# Side-chain choices in a minibinder against a Bacteroides dehydratase

The target is hydroxymyristoyl-ACP dehydratase from Bacteroides, an enzyme of fatty acid synthesis. The sequence used here may represent a single domain.

Target sequence: MLIEHFYSITHQQVIAENAWSVTLKLNPKHALYKGHFPEHPVVPGVCMLQFIKECVEKYREQSLQYAKIVSCKFLSALNPVDAPTLVLELLLKQSEDGKLQLLVEGKAGGEAEEGIAFIKLKAQLIEQ

The binder is a 63-residue miniprotein with this starting sequence: DFSEELLKIAIDILKAMKDIDDVDEDGKKVIDEIVEEAQKYFKGYSIEEIREMIQRKLREADQ

This is the structural model for those sequences.
């Protein structure tokens, strides 16, 4: 798990049933950056997918795993030193087969509407 | 070790996506990016070697 050492959740706002936003603060001093990116740190895409899943797990109070990545667009690189604050906008729907359909848009470097989009994700999650 | 933690995260994500029959081009790019991100932490290995290492660990975890 990356929560509490790679990033922390500083704010969560429920907008509607299964629609919420999360504000994250990245840890720019995390040891993952020292091995490969000492002067130009970049958040790995695998870490983005992981902390998105962890935000859904915290909202659902349930252990989950990705069952399918339907689409994922990495729209900009994240430098955790330059843009340590991220906002995720998340929507869940339950499908007929009991899987959770997840839509996410992530923005960095400002408030949600003024930030720069770094990811758009459509995925399916299942209980672990 | 934190490089090992990143590899474990990548393996867990790939295990959760093990049935990707209906993956579009963006989904294929996600898999490729996971492999490329893993390569950044395993110096001296080619992309193909990293794919083989990940695939071998996925088979071992299924045991």
């Amino acid at each position: 798990m990356l929560i509490e050492h790679f990033y922390s959740i500083t704010h969560q706002q429920v907008i509607a049933e299964n629609a919420w936003s999360v504000t994250l603060k990245l840890n720019p001093k995390h040891a993952l950056y020292k091995g490969h990116f000492p002067e130009h740190p970049v958040v790995p895409g695998v870490c983005m997918l992981q902390f998105i899943k962890e935000c859904v797990e915290k909202y659902r109070e349930q252990s989950l795993q990705y069952a399918k990545i339907v689409s994922c667009k990495f729209l900009s690189a994240l430098n955790p030193v330059d843009a340590p604050t991220l906002v995720l906008e998340l929507l869940l729907k339950q499908s007929e087969d009991g899987k959770l359909q997840l839509l996410v848009e992530g923005k960095a470097g400002g408030e949600a509407e003024e930030g720069i989009a770094f990811i758009k994700l459509k995925a399916q999650l299942i209980e672990q | 070790d934190f490089s090992e933690e990143l590899l474990k995260i990548a393996i867990d994500i790939l295990k959760a996506m093990k049935d990707i029959d209906d993956v579009d081009e963006d989904g294929k790019k996600v898999i490729d990016e996971i492999v490329e991100e893993a390569q950044k932490y395993f110096k001296g290995y080619s992309i193909e070697e990293i794919r083989e290492m990940i695939q071998r660990k996925l088979r071992e975890a299924d045991q």

The target's site combines helix residues (including L32, G45, V46, L49, Q50 and K53), strand residues (Q65 to V70, C72 and F74) and nearby loops. It offers hydrophobic side chains, charges and backbone groups able to form hydrogen bonds.

All structures and outcomes here are computed rather than measured, with each substitution's effect inferred from a predicted interface. Each mutant is compared with the working design, the best sequence so far. At first this is the starting design, which cannot be placed reliably on the target.

1. M17Y+D22W is disfavored by the calculation. It adds aromatic bulk to the binder's first helix and the following loop, but with no dependable placement before or after, contacts cannot explain the result.

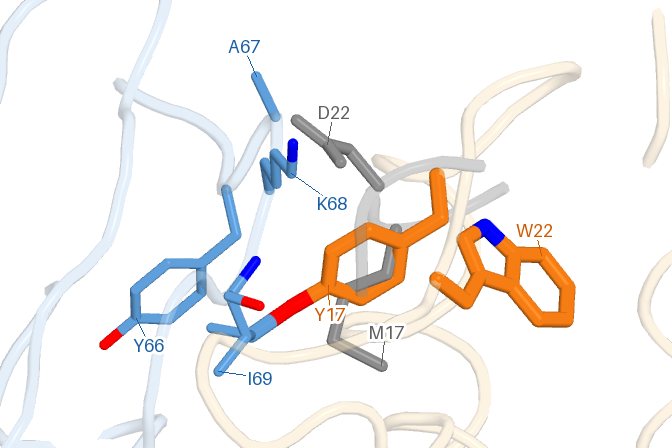
M17Y+D22W near target Y66, A67, K68 and I69, with old side chains in gray, new ones in orange and target residues in blue. Dashes in these pictures mark polar contacts in a single prediction; the text goes by what most predictions agree on, which may be fewer bonds.

2. E37G+Y41E leaves the prediction about the same and is not kept. The binder's second helix loses an aromatic ring and has an acidic side chain relocated, while its position on the target stays unresolved.

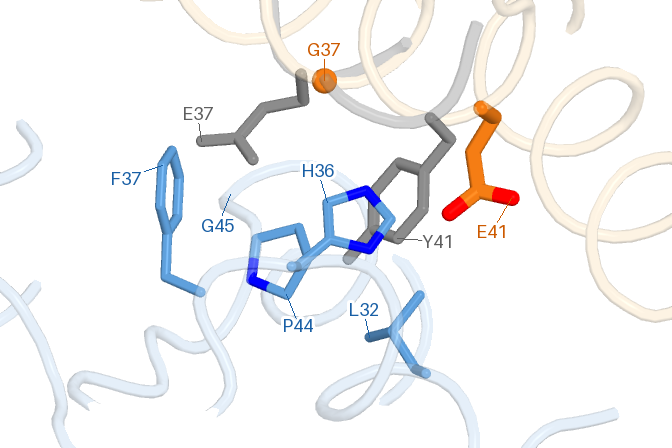
E37G+Y41E with target L32, H36, F37, P44 and G45.

3. The calculation is indifferent to D19E+K43P, so the starting design stays. Both substitutions fall in binder loops, and neither the longer acid nor the rigid proline yields a trustworthy complex.

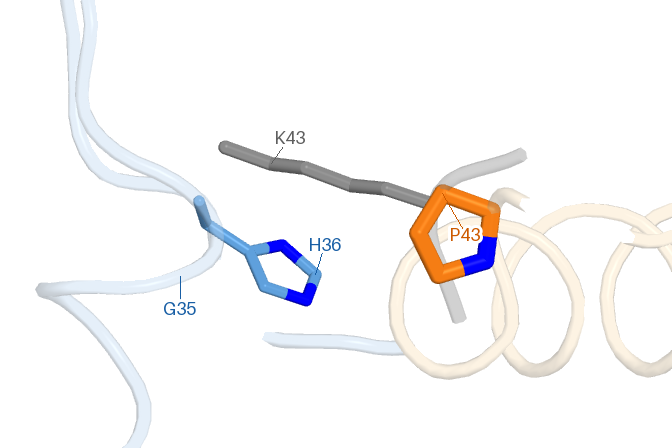
K43P beside target G35 and H36.

4. A16W is disfavored. A methyl group in the first helix becomes a large indole ring. There may be too little room for it, although the placement is too uncertain to show this.

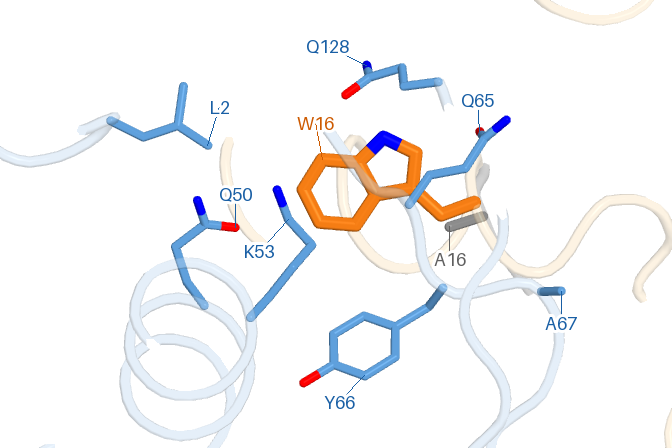
A16W with target residues including Q50, K53, Q65 and Y66.

5. D26E makes no real difference and is set aside. It lengthens a second-helix side chain by one carbon without changing its charge, and the binder still has no settled location.

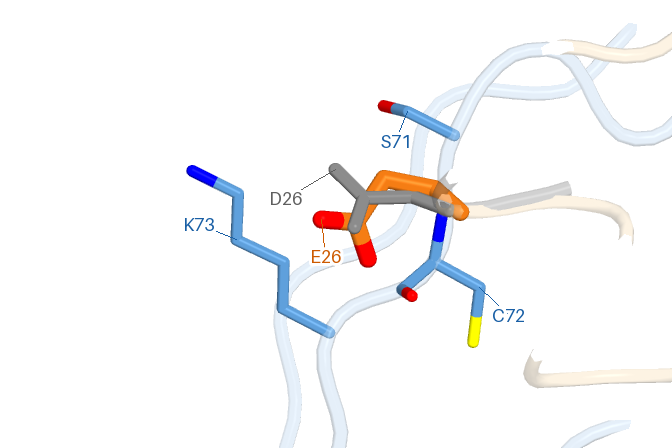
D26E near target S71, C72 and K73.

6. The calculation disfavors L6E. Replacing this first-helix leucine with a charge may remove useful hydrophobic surface, but there are no reliable contacts to check that against.

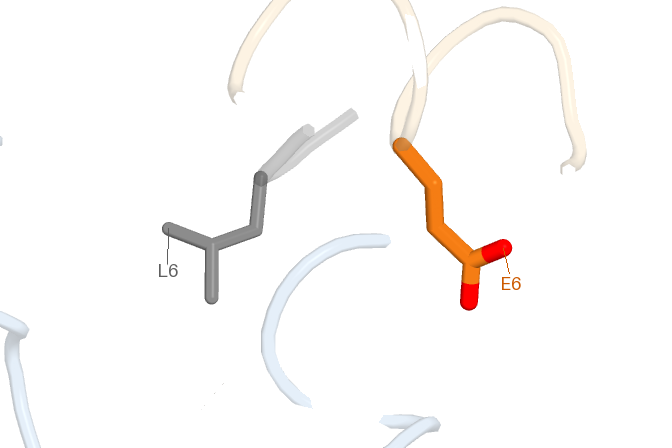
L6E, with the old binder laid onto the new pose and no target residue close enough to draw.

7. F2W+L6Y is favored by the calculation and becomes the working design. The binder now takes a defined position. In its first helix, W2 lies against target L2, H30, L32 and C47, while binder Y6 rests on target V46. Broad rings with polar groups plausibly suit this partly hydrophobic surface, though neither substitution can be credited separately.

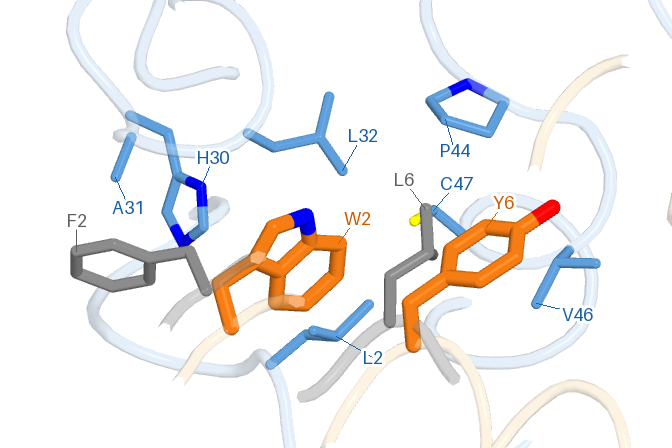
F2W+L6Y with target residues including L2, H30, L32, V46 and C47.

8. D26Y comes out about level and is not carried forward. The aspartate only grazes target C72 and K73, whereas the tyrosine packs against target K73 and F74. Added contact does not always improve a prediction.

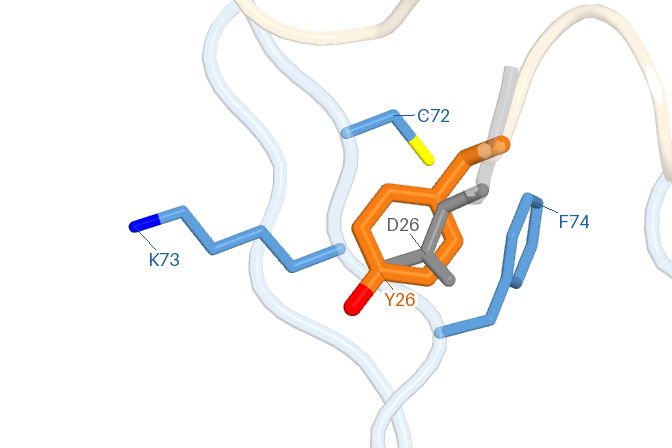
D26Y near target C72, K73 and F74, with the old binder laid onto the new pose.

9. The calculation favors A16G, which is kept. The alanine sat against target Y66, K68 and I69, with a backbone hydrogen bond to I69. Glycine merely brushes target Q65, Y66 and A67, and the binder shifts. Binder D12 gains a salt bridge with target K53, and binder I13 reaches target Q50. Binder W2 trades target L2 and C47 for A31, and binder E5 loses its hydrogen bond to target M1. Removing the side chain may let the helix settle more suitably, which also fits the setback with tryptophan here.

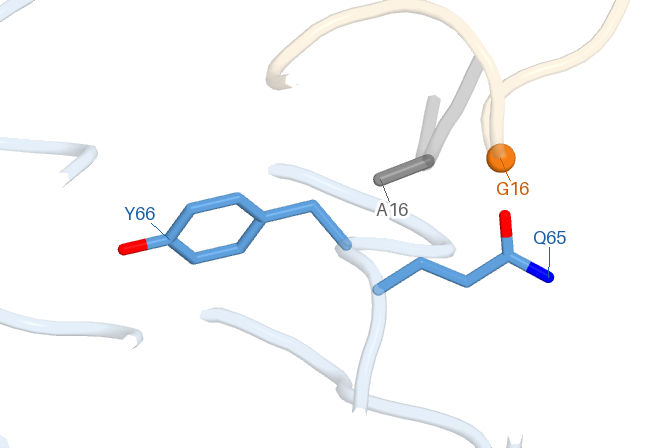
A16G beside target Q65 and Y66, with the old binder laid onto the new pose.

10. E37L+K40R is strongly disfavored. In the second helix, E37 lay against target P44 and hydrogen-bonded to the backbone of target G45 and V46. Leucine touches target L32, H36 and P44, but its side chain cannot form those bonds. Binder K40 contacted target H36 and F37; arginine keeps F37 and bonds to the backbone of target G35. The binder also shifts, regaining hydrogen bonds to target M1 and I69 but losing the salt bridge with target K53. The missing carboxylate is a plausible cause, although the pair does not isolate it.

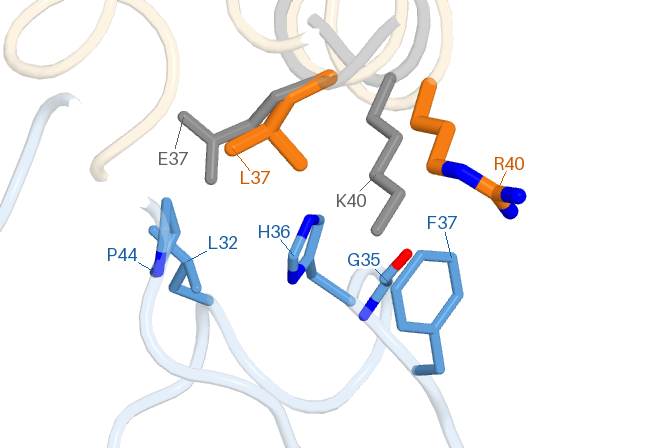
E37L+K40R with target L32, G35, H36, F37 and P44, with the old binder laid onto the new pose.

11. With I13R+K40L, the design is heavily disfavored, and it no longer has a reliable placement. Binder I13 had nestled against target L49, Q50 and Y66, and binder K40 against target H36 and F37. A long, charged arginine probably suits the largely hydrophobic first patch poorly, but the loss of the lysine may also contribute.

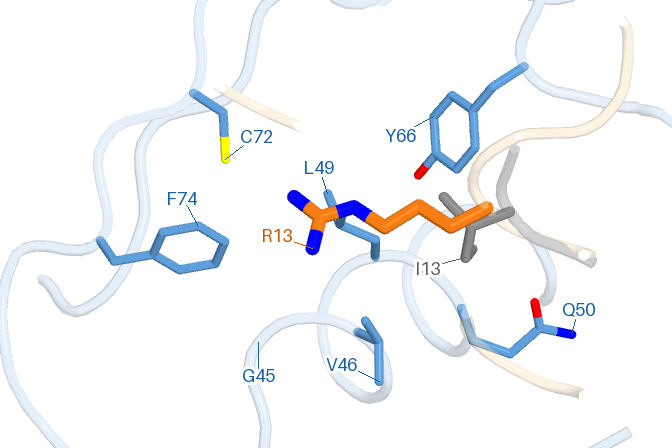
I13R laid onto the earlier design's pose, with target residues including V46, L49, Q50 and Y66.

12. E37I is disfavored by the calculation. Isoleucine touches target H36 and gives up the glutamate's hydrogen bonds to the backbone of target G45 and V46. Binder E33 leaves target F74 to meet target P44 and bond to G45, apparently without making up the loss. This single substitution suggests that the carboxylate at binder position 37 matters. Its removal may have gone unpenalized in mutant 2 because no defined interface existed then.

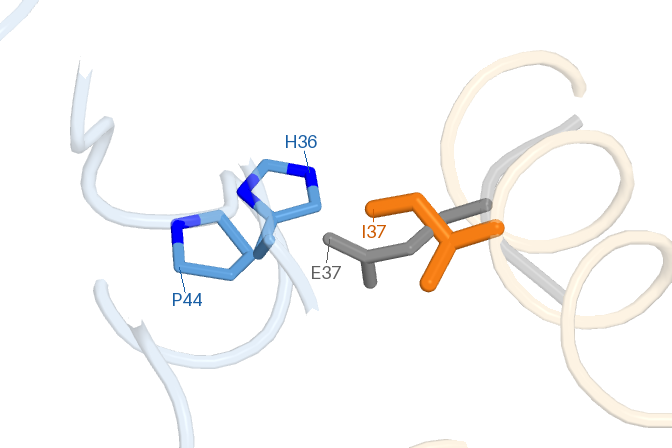
E37I near target H36 and P44, with the old binder laid onto the new pose.

13. I13V is favored and joins the working design. Valine keeps the isoleucine's contacts with target L49, Q50 and Y66 and adds V46. Elsewhere, binder M17 loses target A67 and binder I34 loses target V46. A smaller hydrophobic side chain may fit this patch more comfortably, a reading consistent with the arginine mutant.

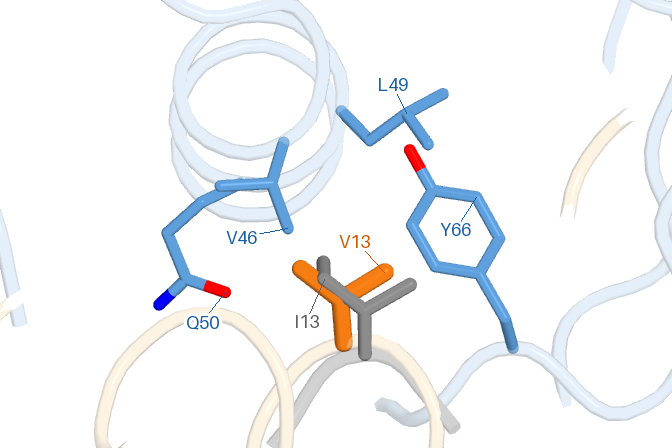
I13V among target V46, L49, Q50 and Y66.

14. The calculation disfavors Y41E. The second-helix tyrosine only skims target L32, G35 and P44, and glutamate makes similarly faint contact with target G35 and H36, while binder I34 regains target V46. These contacts do not explain the decline. The same substitution was part of a neutral pair in mutant 2, so context may matter.

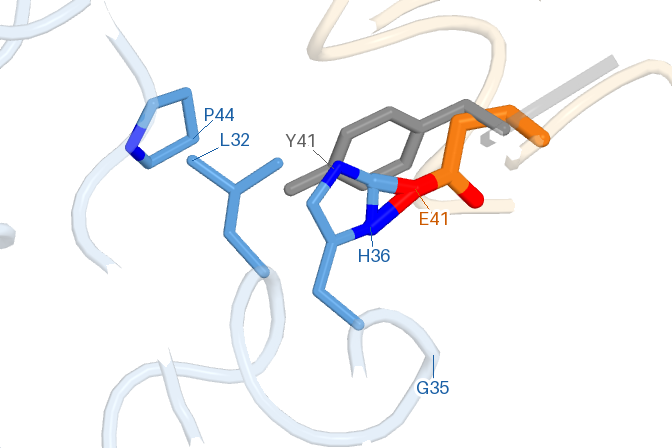
Y41E near target L32, G35, H36 and P44.

15. M17I is essentially neutral, so methionine stays. Isoleucine retains the backbone hydrogen bond to target Y66 but loses the packing against target I69, and binder D26 parts from target V70. Neither loss appears costly here.

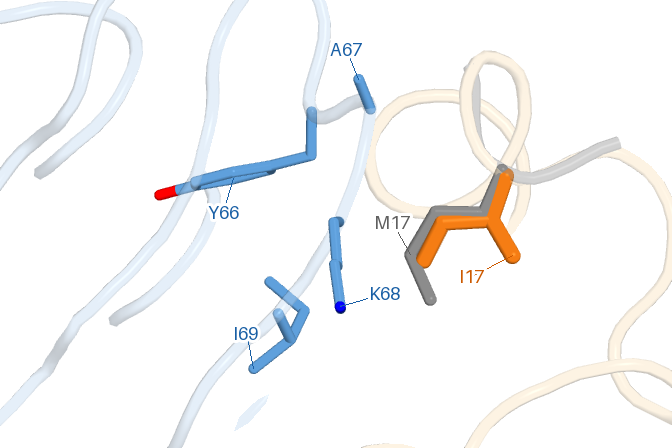
M17I alongside target Y66, A67, K68 and I69.

16. I9E+M17F is favored by the calculation and is carried forward. Binder I9 packed against target L2, V46 and Q50. Glutamate instead lies against target M1 and L2 and hydrogen-bonds to the M1 backbone and to Q50, which may offset its closeness to the like charge of target E54. At binder position 17, the backbone bond to target Y66 is lost, but phenylalanine spreads over target Y66, K68 and I69, where methionine packed only against I69. Binder A10 and I34 take over from V13 at target V46, binder K15 reaches target Q128, and binder K40 leaves target F37. Either substitution, or both, could be responsible for the gain.

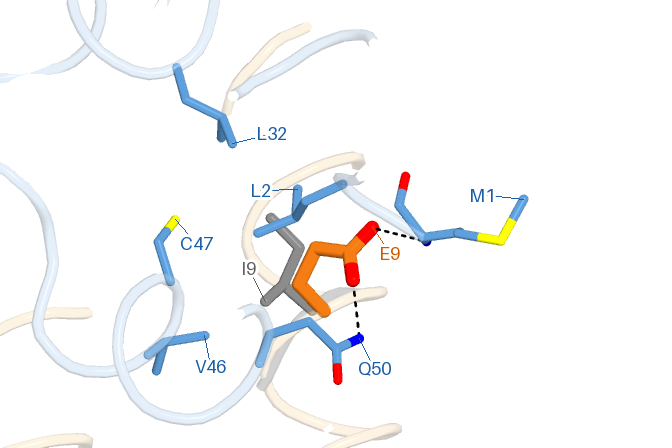
I9E with target M1, L2, L32, V46, C47 and Q50.

The best design overall is this last mutant, which carries F2W+L6Y+I9E+I13V+A16G+M17F. The calculation strongly favors it over the start and predicts its interface with confidence.

Final sequence: DWSEEYLKEAIDVLKGFKDIDDVDEDGKKVIDEIVEEAQKYFKGYSIEEIREMIQRKLREADQ

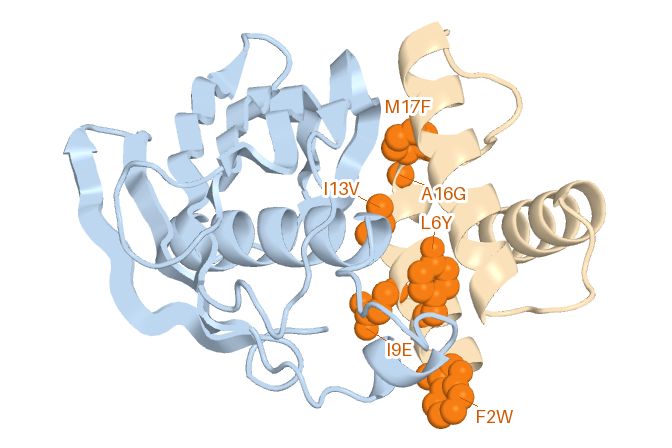
The whole final complex, with the target in pale blue, the binder in pale orange and side chains that differ from the start as orange spheres.

Against this target, the predictions favor two helices that combine hydrophobic packing with well-placed polar groups. On the first helix, they favor the aromatic pair W2 and Y6, which together cover target L32, K34, G35 and V46. They prefer a compact hydrophobic residue at binder position 13, facing target L49, Q50 and Y66, and glycine at binder position 16. Glutamate at position 9 and phenylalanine at 17 are favored as a pair, the former bonding to target M1 and Q50 and the latter covering the strand around target I69. Binder D12 adds a modelled salt bridge to target K53, though it was never varied.

On the second helix, the predictions favor keeping E37, which accepts hydrogen bonds from the backbone of target G45 and V46, and Y41, which ends up against target L32 and G35. They argue against bulk at binder position 16, a hydrophobic residue at 37, glutamate at 6 or 41 and, on the evidence of a paired substitution only, arginine at 13.